The target is a 50S ribosomal protein L7ae family protein from Thermotogota: MGFEGYYEIKKDQELAGFLGIAAKTKKIVVGKDHIKSYLKTPKITKKLLILACDISEGQKKDWMHRGSYAGAKILYLCHTPKTLLAKAIGKTEVSAVAIADDRLIDGLVAKLGLS

The starting design is a 65-residue minibinder: QNFSRAEVEILAEKLEEFQEAKVKKNPKFYRRFRRLIRRIRRTKSEKDLLELVADLDEFEAELAQ

Co-folded model of the target and the binder:
């Protein structure tokens, strides 16, 4: 579905701890404008987006287009709605989250077994 | 899924990079921070990580006072 950097994550219940600790590092990007800016930043060599399962189709298509153009990995969480994604990172409601750190992205990729 | 040593080490390193400078000026908070970091590196389950997130929330609230 989509491009090579797109993954549907079914075992998404095991992400809350990782995301909770990562959020304490200030390397989590939230907000549409902030994520758009992150995707356009050439110095950020590894880019990764995380999408909640109940994100609107329009928003999902927009993030997939922008992410594909930026060479980002996109993780669609099959069972994690916006409220649970927000809870994991200490926010109220978020539809999308980006990770602005190469090492944290590597850790998440390894945790999920992505190749 | 399993917990790899690489995963917990990356989390510990990034947390140290961000928080250590803030806490090392106060020896009491620094000792607590180092213990939290050791717990992260010894984590073997998602349950342990969730407990650490809660403990880090408490630590940050006290540090902010």
């Amino acid at each position: 579905m989509g491009f090579e950097g797109y993954y549907e994550i079914k075992k998404d219940q095991e992400l809350a701890g990782f995301l909770g600790i990562a959020a304490k590092t200030k390397k989590i990007v939230v907000g549409k404008d902030h994520i758009k800016s992150y995707l356009k930043t050439p110095k950020i060599t590894k880019k990764l987006l995380i999408l909640a399962c109940d994100i609107s189709e329009g928003q999902k298509k927009d993030w997939m287009h922008r992410g594909s153009y930026a060479g980002a990995k996109i993780l669609y969480l099959c069972h994690t709605p916006k409220t649970l994604l927000a809870k994991a990172i200490g926010k109220t409601e978020v539809s999308a989250v980006a990770i602005a750190d190469d090492r944290l992205i590597d850790g998440l990729v390894a945790k999920l077994g992505l190749s | 899924q399993n917990f790899s040593r690489a995963e917990v080490e990356i989390l510990a390193e990034k947390l140290e990079e961000f928080q250590e400078a803030k806490v090392k000026k106060n020896p009491k908070f620094y000792r607590r921070f180092r213990r939290l970091i050791r717990r992260i590196r010894r984590t073997k389950s998602e349950k342990d990580l969730l407990e650490l997130v809660a403990d880090l929330d408490e630590f940050e609230a006290e540090l902010a006072q």

The site centres on a target helix running from Gln13 to Thr25, with nonpolar Phe18 and Ile21 midway. Nearby lie the target's charged Lys26, Lys27, Asp101, Arg103 and Lys111. The binder meets this surface mainly through helices 1 and 3.

All structures and changes in binding here are computed, and none is confirmed by measurement. Each variant edits the best binder so far, called the parent.

## Variant 1

We evaluate p.Lys14Leu + p.Glu46Asp, which is predicted to bind about as strongly as the parent. Binder Leu14 gives up a salt bridge to target Asp101. Binder Asp46 keeps glutamate's hydrogen bonds to the backbone of target Ala16 and Gly17 and adds one to target Phe18. Loss and gain may cancel, and the parent stays.

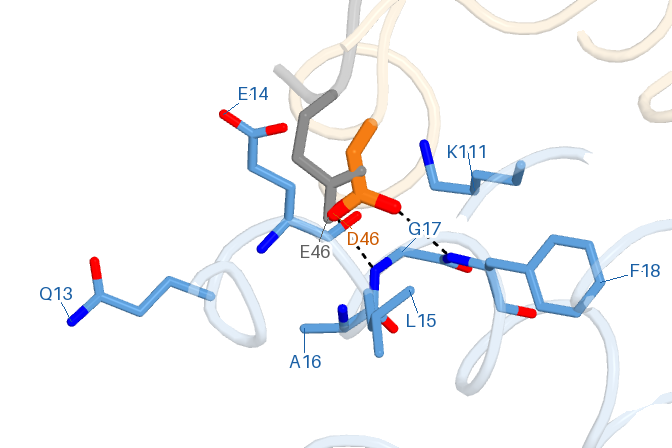
The p.Glu46Asp edit beside target Ala16, Gly17 and Phe18, with the old side chain gray, the new one orange and target residues blue. Only one of the repeated predictions is pictured each time, with dashes for its possible hydrogen bonds; the description keeps to bonds found in a majority of the models.

## Variant 2

Given p.Ile40Val + p.Glu46Asp, predicted binding drops. Binder Asp46 again makes its extra hydrogen bond, but the shorter Val40 on helix 2 no longer reaches target Ile21, which may explain the decline.

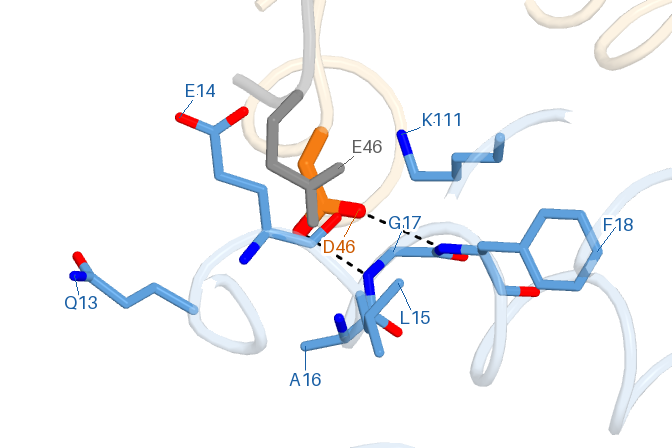
The p.Glu46Asp edit with target Gln13 through Phe18.

## Variant 3

Modelled binding by the p.Glu7Asn + p.Glu46Leu variant trails the parent's by far. No reliable bound structure emerges. Presumably the binder misses both Glu7's salt bridge to target Lys111 and Glu46's hydrogen bonds, which a leucine side chain cannot make.

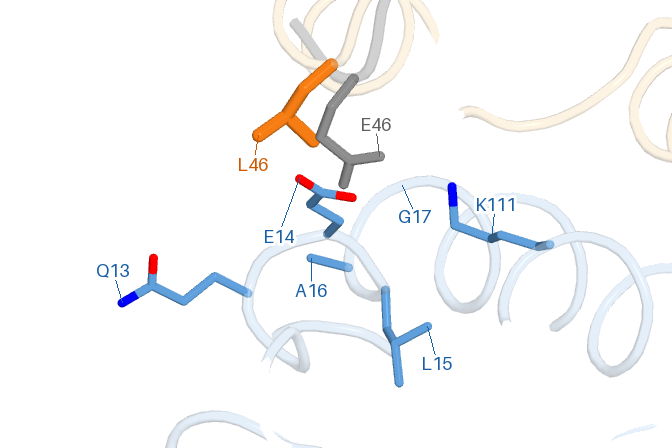
The p.Glu46Leu edit laid onto the parent's pose, near target Ala16 and Gly17.

## Variant 4

The binder bearing p.Glu46Asp + p.Leu50Gln is expected to engage the target about as tightly as the parent. Its Asp46 adds the backbone bond to target Phe18, while its Gln50, a turn along helix 3, keeps target Ala16 but loses Gly17. Neither edit is kept.

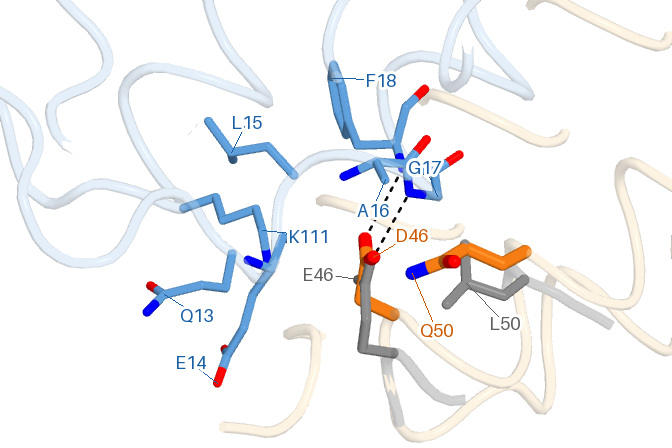
The p.Glu46Asp + p.Leu50Gln edits near target Ala16, Gly17 and Phe18.

## Variant 5

Once p.Phe18Ala + p.Glu46Asp is made, the binder is predicted to grip more tightly than the parent. Binder Ala18 on helix 1 still touches target Thr25 and Lys26, so the ring seems dispensable. Binder Asp46 bonds to the backbone of target Ala16, Gly17 and Phe18, near a helix start, where exposed amides typically suit a carboxylate. Neither edit is tested alone, and both carry forward.

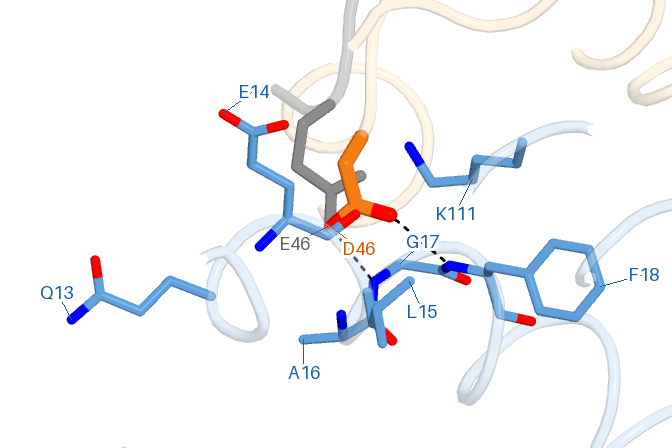
The p.Glu46Asp edit against target Glu14 through Phe18.

## Variant 6

Next is p.Leu49Ile + p.Leu56Trp, computed to bind far more weakly than the parent. On helix 3, binder Ile49 still meets target Gly17 and Ile21, and binder Trp56 still meets target Lys24. However, binder Asp46 loses its bond to target Ala16, suggesting that the new shapes seat the helix less well.

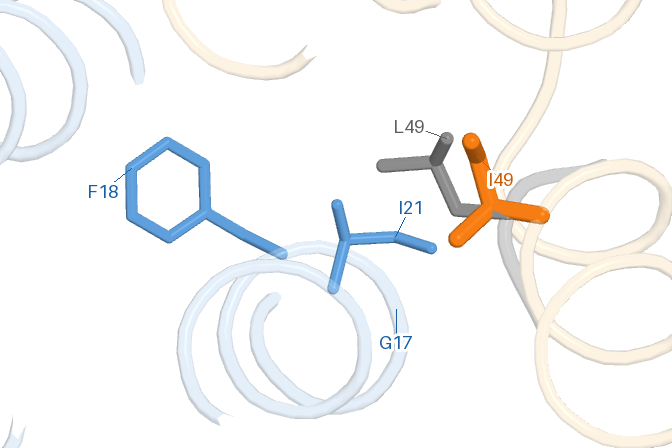
The p.Leu49Ile edit with target Gly17, Phe18 and Ile21.

## Variant 7

With p.Lys14Leu + p.Ile37Val, predicted binding rises. Binder Leu14 loses the salt bridge but still lies against target Thr25, Asp101, Arg103 and Leu104, and binder Glu17 gains a bridge to target Arg103. Binder position 37, on helix 2, has no lasting target contact before or after. The contacts do not settle why this pair helps when variant 1 does not. Both edits are kept.

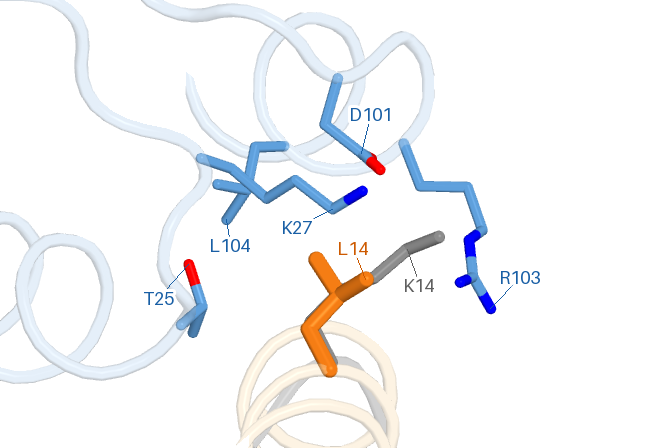
The p.Lys14Leu edit among target Thr25, Asp101 and Leu104.

## Variant 8

Computed binding by the p.Phe3Tyr + p.Glu7Leu variant surpasses the parent's. Binder Tyr3, in the opening loop, retains contact with target Phe18 and Lys111. Binder Leu7 trades a backbone hydrogen bond with target Lys111 for contact with target Phe18. Covering that ring plausibly helps, although binder Ile40 slips off target Ile21. Both edits join the parent.

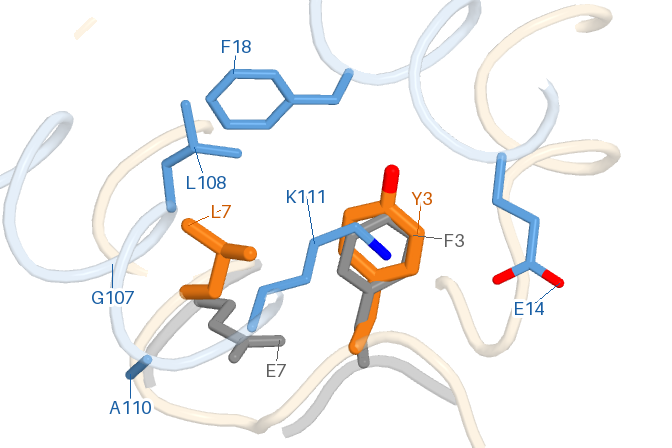
The p.Phe3Tyr + p.Glu7Leu edits around target Phe18, Gly107 and Lys111.

## Variant 9

The binder bearing p.Gln19Met + p.Leu50Gln is predicted to hold about as tightly as the parent. Its Met19 loses a hydrogen bond to the backbone of target Lys24, and its Gln50 again loses target Gly17. These contacts appear to matter little, and the parent stays.

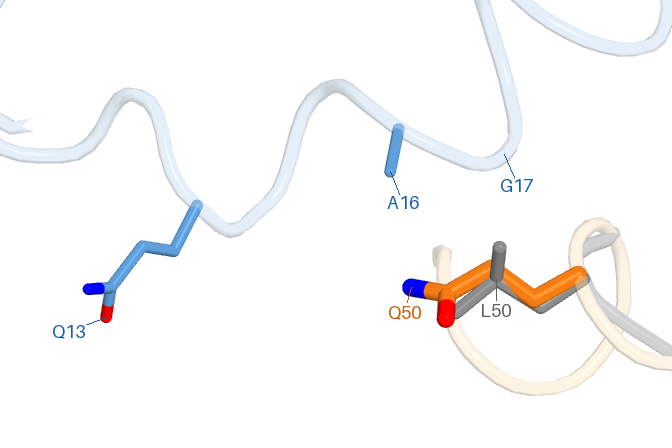
The p.Leu50Gln edit near target Gln13, Ala16 and Gly17.

## Variant 10

Once p.Glu13Trp + p.Leu49Phe is made, the modelled grip is far looser. Binder Trp13 only grazes target Arg103, where glutamate forms a salt bridge. Binder Phe49 reaches the same target Gly17 and Ile21 as leucine. The lost charge pair, the added bulk or both could be responsible.

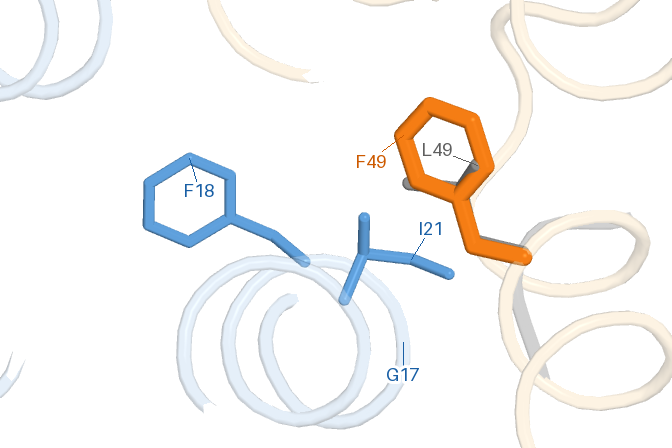
The p.Leu49Phe edit beside target Gly17, Phe18 and Ile21.

## Variant 11

We evaluate p.Leu14Asn + p.Ile40Leu, which is predicted to bind far more weakly. Binder Asn14 exchanges broad packing, including against target Leu104, for a backbone hydrogen bond to target Thr25, probably a poor trade. Binder Leu40 finds no stable partner, and the binder shifts on the target.

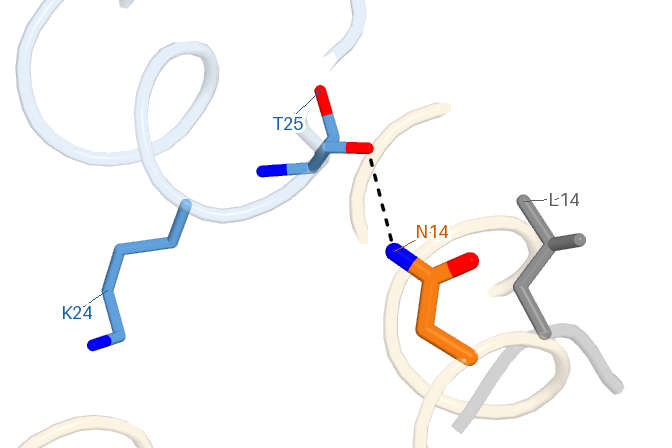
The p.Leu14Asn edit near target Lys24 and Thr25, with the parent laid onto the new pose.

## Variant 12

Given p.Leu11Asp + p.Ala18Leu, predicted binding drops steeply. The complex cannot be modelled with confidence. The parent's Leu11 sits among target Phe18, Ile21 and Leu104, where burying a charge should be costly. Binder Leu18 may also crowd target Thr25 and Lys26.

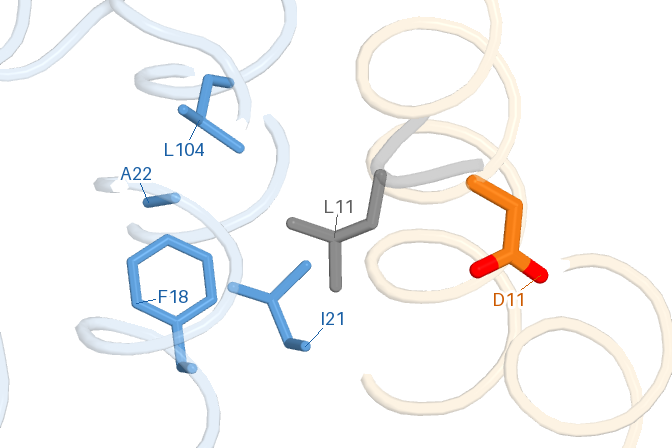
The p.Leu11Asp edit laid onto the parent's pose, among target Phe18, Ile21 and Leu104.

## Variant 13

Modelled binding by the p.Asp46Leu + p.Val53Tyr variant falls far short of the parent's. Binder Leu46 forfeits the hydrogen bonds to the target backbone. Binder Tyr53 leaves target Ile21 for Lys24 and the backbone of Gly90, perhaps because a ring cannot fit where valine sits.

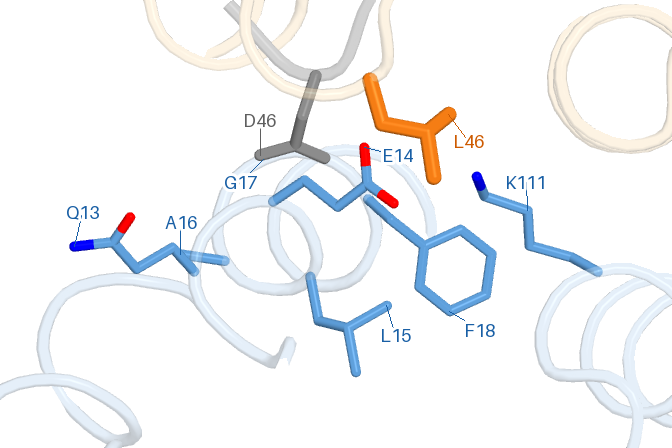
The p.Asp46Leu edit with target Glu14 through Phe18.

## Variant 14

The binder bearing p.Leu14Lys + p.Ala18Tyr is expected to engage far less tightly. Its placement is uncertain. The starting binder accommodates both Lys14 and a ring at position 18, so simple crowding near target Thr25 and Lys26 is an incomplete explanation.

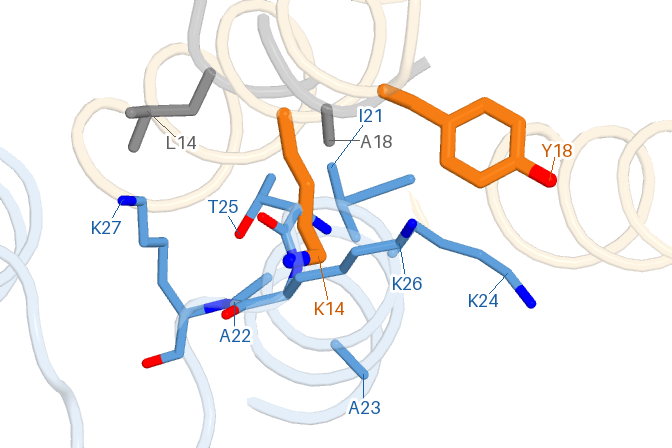
The p.Leu14Lys + p.Ala18Tyr edits laid onto the parent's pose, near target Thr25, Lys26 and Lys27.

## Variant 15

Once p.Asp46Lys + p.Asp57Ser is made, the predicted grip loosens greatly. Binder Lys46 cannot accept the backbone hydrogen bonds, and binder Ser57 loses the salt bridge to target Lys24. Helix 3 seems to lift, since its Leu50 also leaves target Ala16 and Gly17.

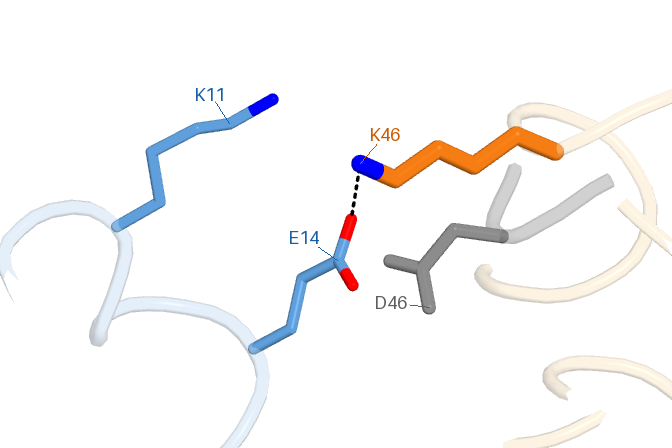
The p.Asp46Lys edit near target Lys11 and Glu14, with the parent laid onto the new pose.

## Variant 16

Next is p.Ile10Glu + p.Leu11Phe, computed to bind far more weakly. With no dependable structure, we reason from the parent. Binder Glu10 would put charge against target Leu104, while binder Phe11 may overfill the space beside target Phe18 and Ile21.

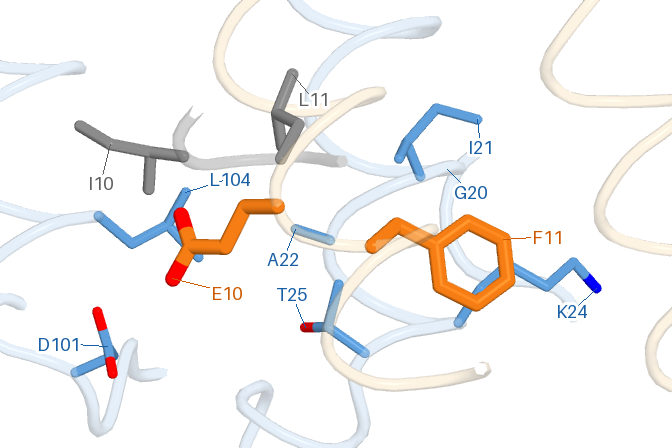
The p.Ile10Glu + p.Leu11Phe edits laid onto the parent's pose, near target Ile21, Asp101 and Leu104.

## Variant 17

With p.Ala18Glu + p.Val53Trp, predicted binding falls sharply. Binder Glu18 gains a salt bridge to target Lys26, but binder Trp53 leaves target Ile21 and reaches Lys87 and Ala88. Binder Asp46 now pairs with target Lys111 and loses its bonds to target Ala16 and Gly17, suggesting that the large ring displaces helix 3.

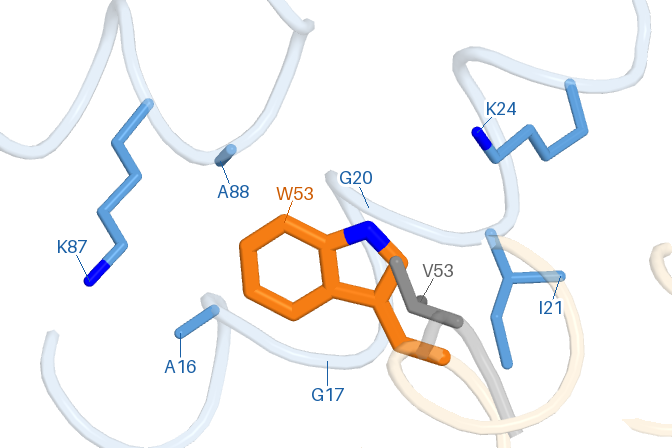
The p.Val53Trp edit with target Gly20, Ile21, Lys87 and Ala88.

## Variant 18

Computed binding by the p.Leu14Gln + p.Leu56Phe variant lags far behind the parent's. Binder Gln14 keeps only target Thr25, and binder Phe56 loses target Lys24. Reduced packing on both helices is a likely cause.

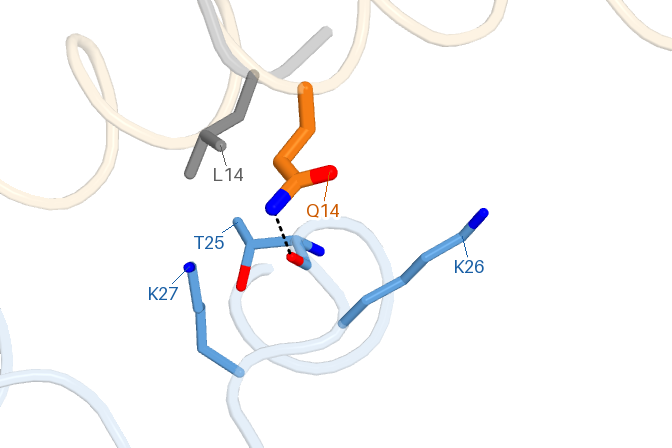
The p.Leu14Gln edit near target Thr25, Lys26 and Lys27, with the parent laid onto the new pose.

## Variant 19

The binder bearing p.Leu11Ile + p.Val53His is predicted to engage far less tightly. Its Ile11 misses target Leu104, while its His53 sets a larger, more polar group against target Gly20 and Ile21. Either may disturb the fit, as binder Leu7 also loses target Phe18.

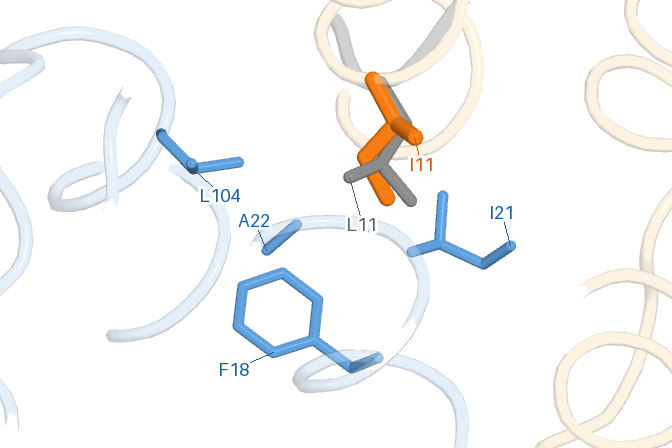
The p.Leu11Ile edit among target Phe18, Ile21 and Leu104.

## What the target wants

The best design is variant 8, which carries p.Phe3Tyr + p.Glu7Leu + p.Lys14Leu + p.Phe18Ala + p.Ile37Val + p.Glu46Asp and is predicted to bind far better than the start: QNYSRALVEILAELLEEAQEAKVKKNPKFYRRFRRLVRRIRRTKSDKDLLELVADLDEFEAELAQ

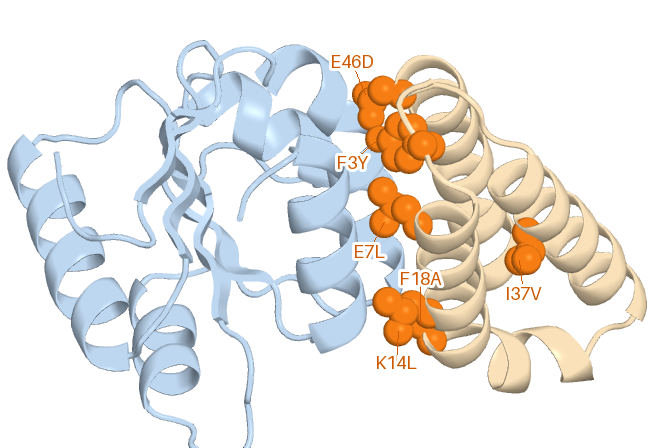
The final complex, with the target pale blue, the binder pale orange and side chains that differ from the start as orange spheres.

Because edits come in pairs, preferences at single positions are inferences. The predictions favor a nonpolar binder face over target Phe18, Ile21 and Leu104, built from an aromatic residue at 3, isoleucine at 10 and leucines at 7, 11 and 14, with a small alanine at 18. On helix 3 they favor a carboxylate at 46, here aspartate, to accept hydrogen bonds from the target backbone, followed by aliphatic Leu49, Val53 and Leu56. At the edges, they favor keeping binder Glu13 opposite target Arg103, and binder Asp57 and the untested Glu60 opposite target Lys24.

Binder positions 19 and 50 appear tolerant. The predictions disfavor losing the carboxylate at 46, placing rings at 49, 53 or 56, enlarging Ala18, reshaping Leu11, and putting polar side chains at 10, 11 or 14.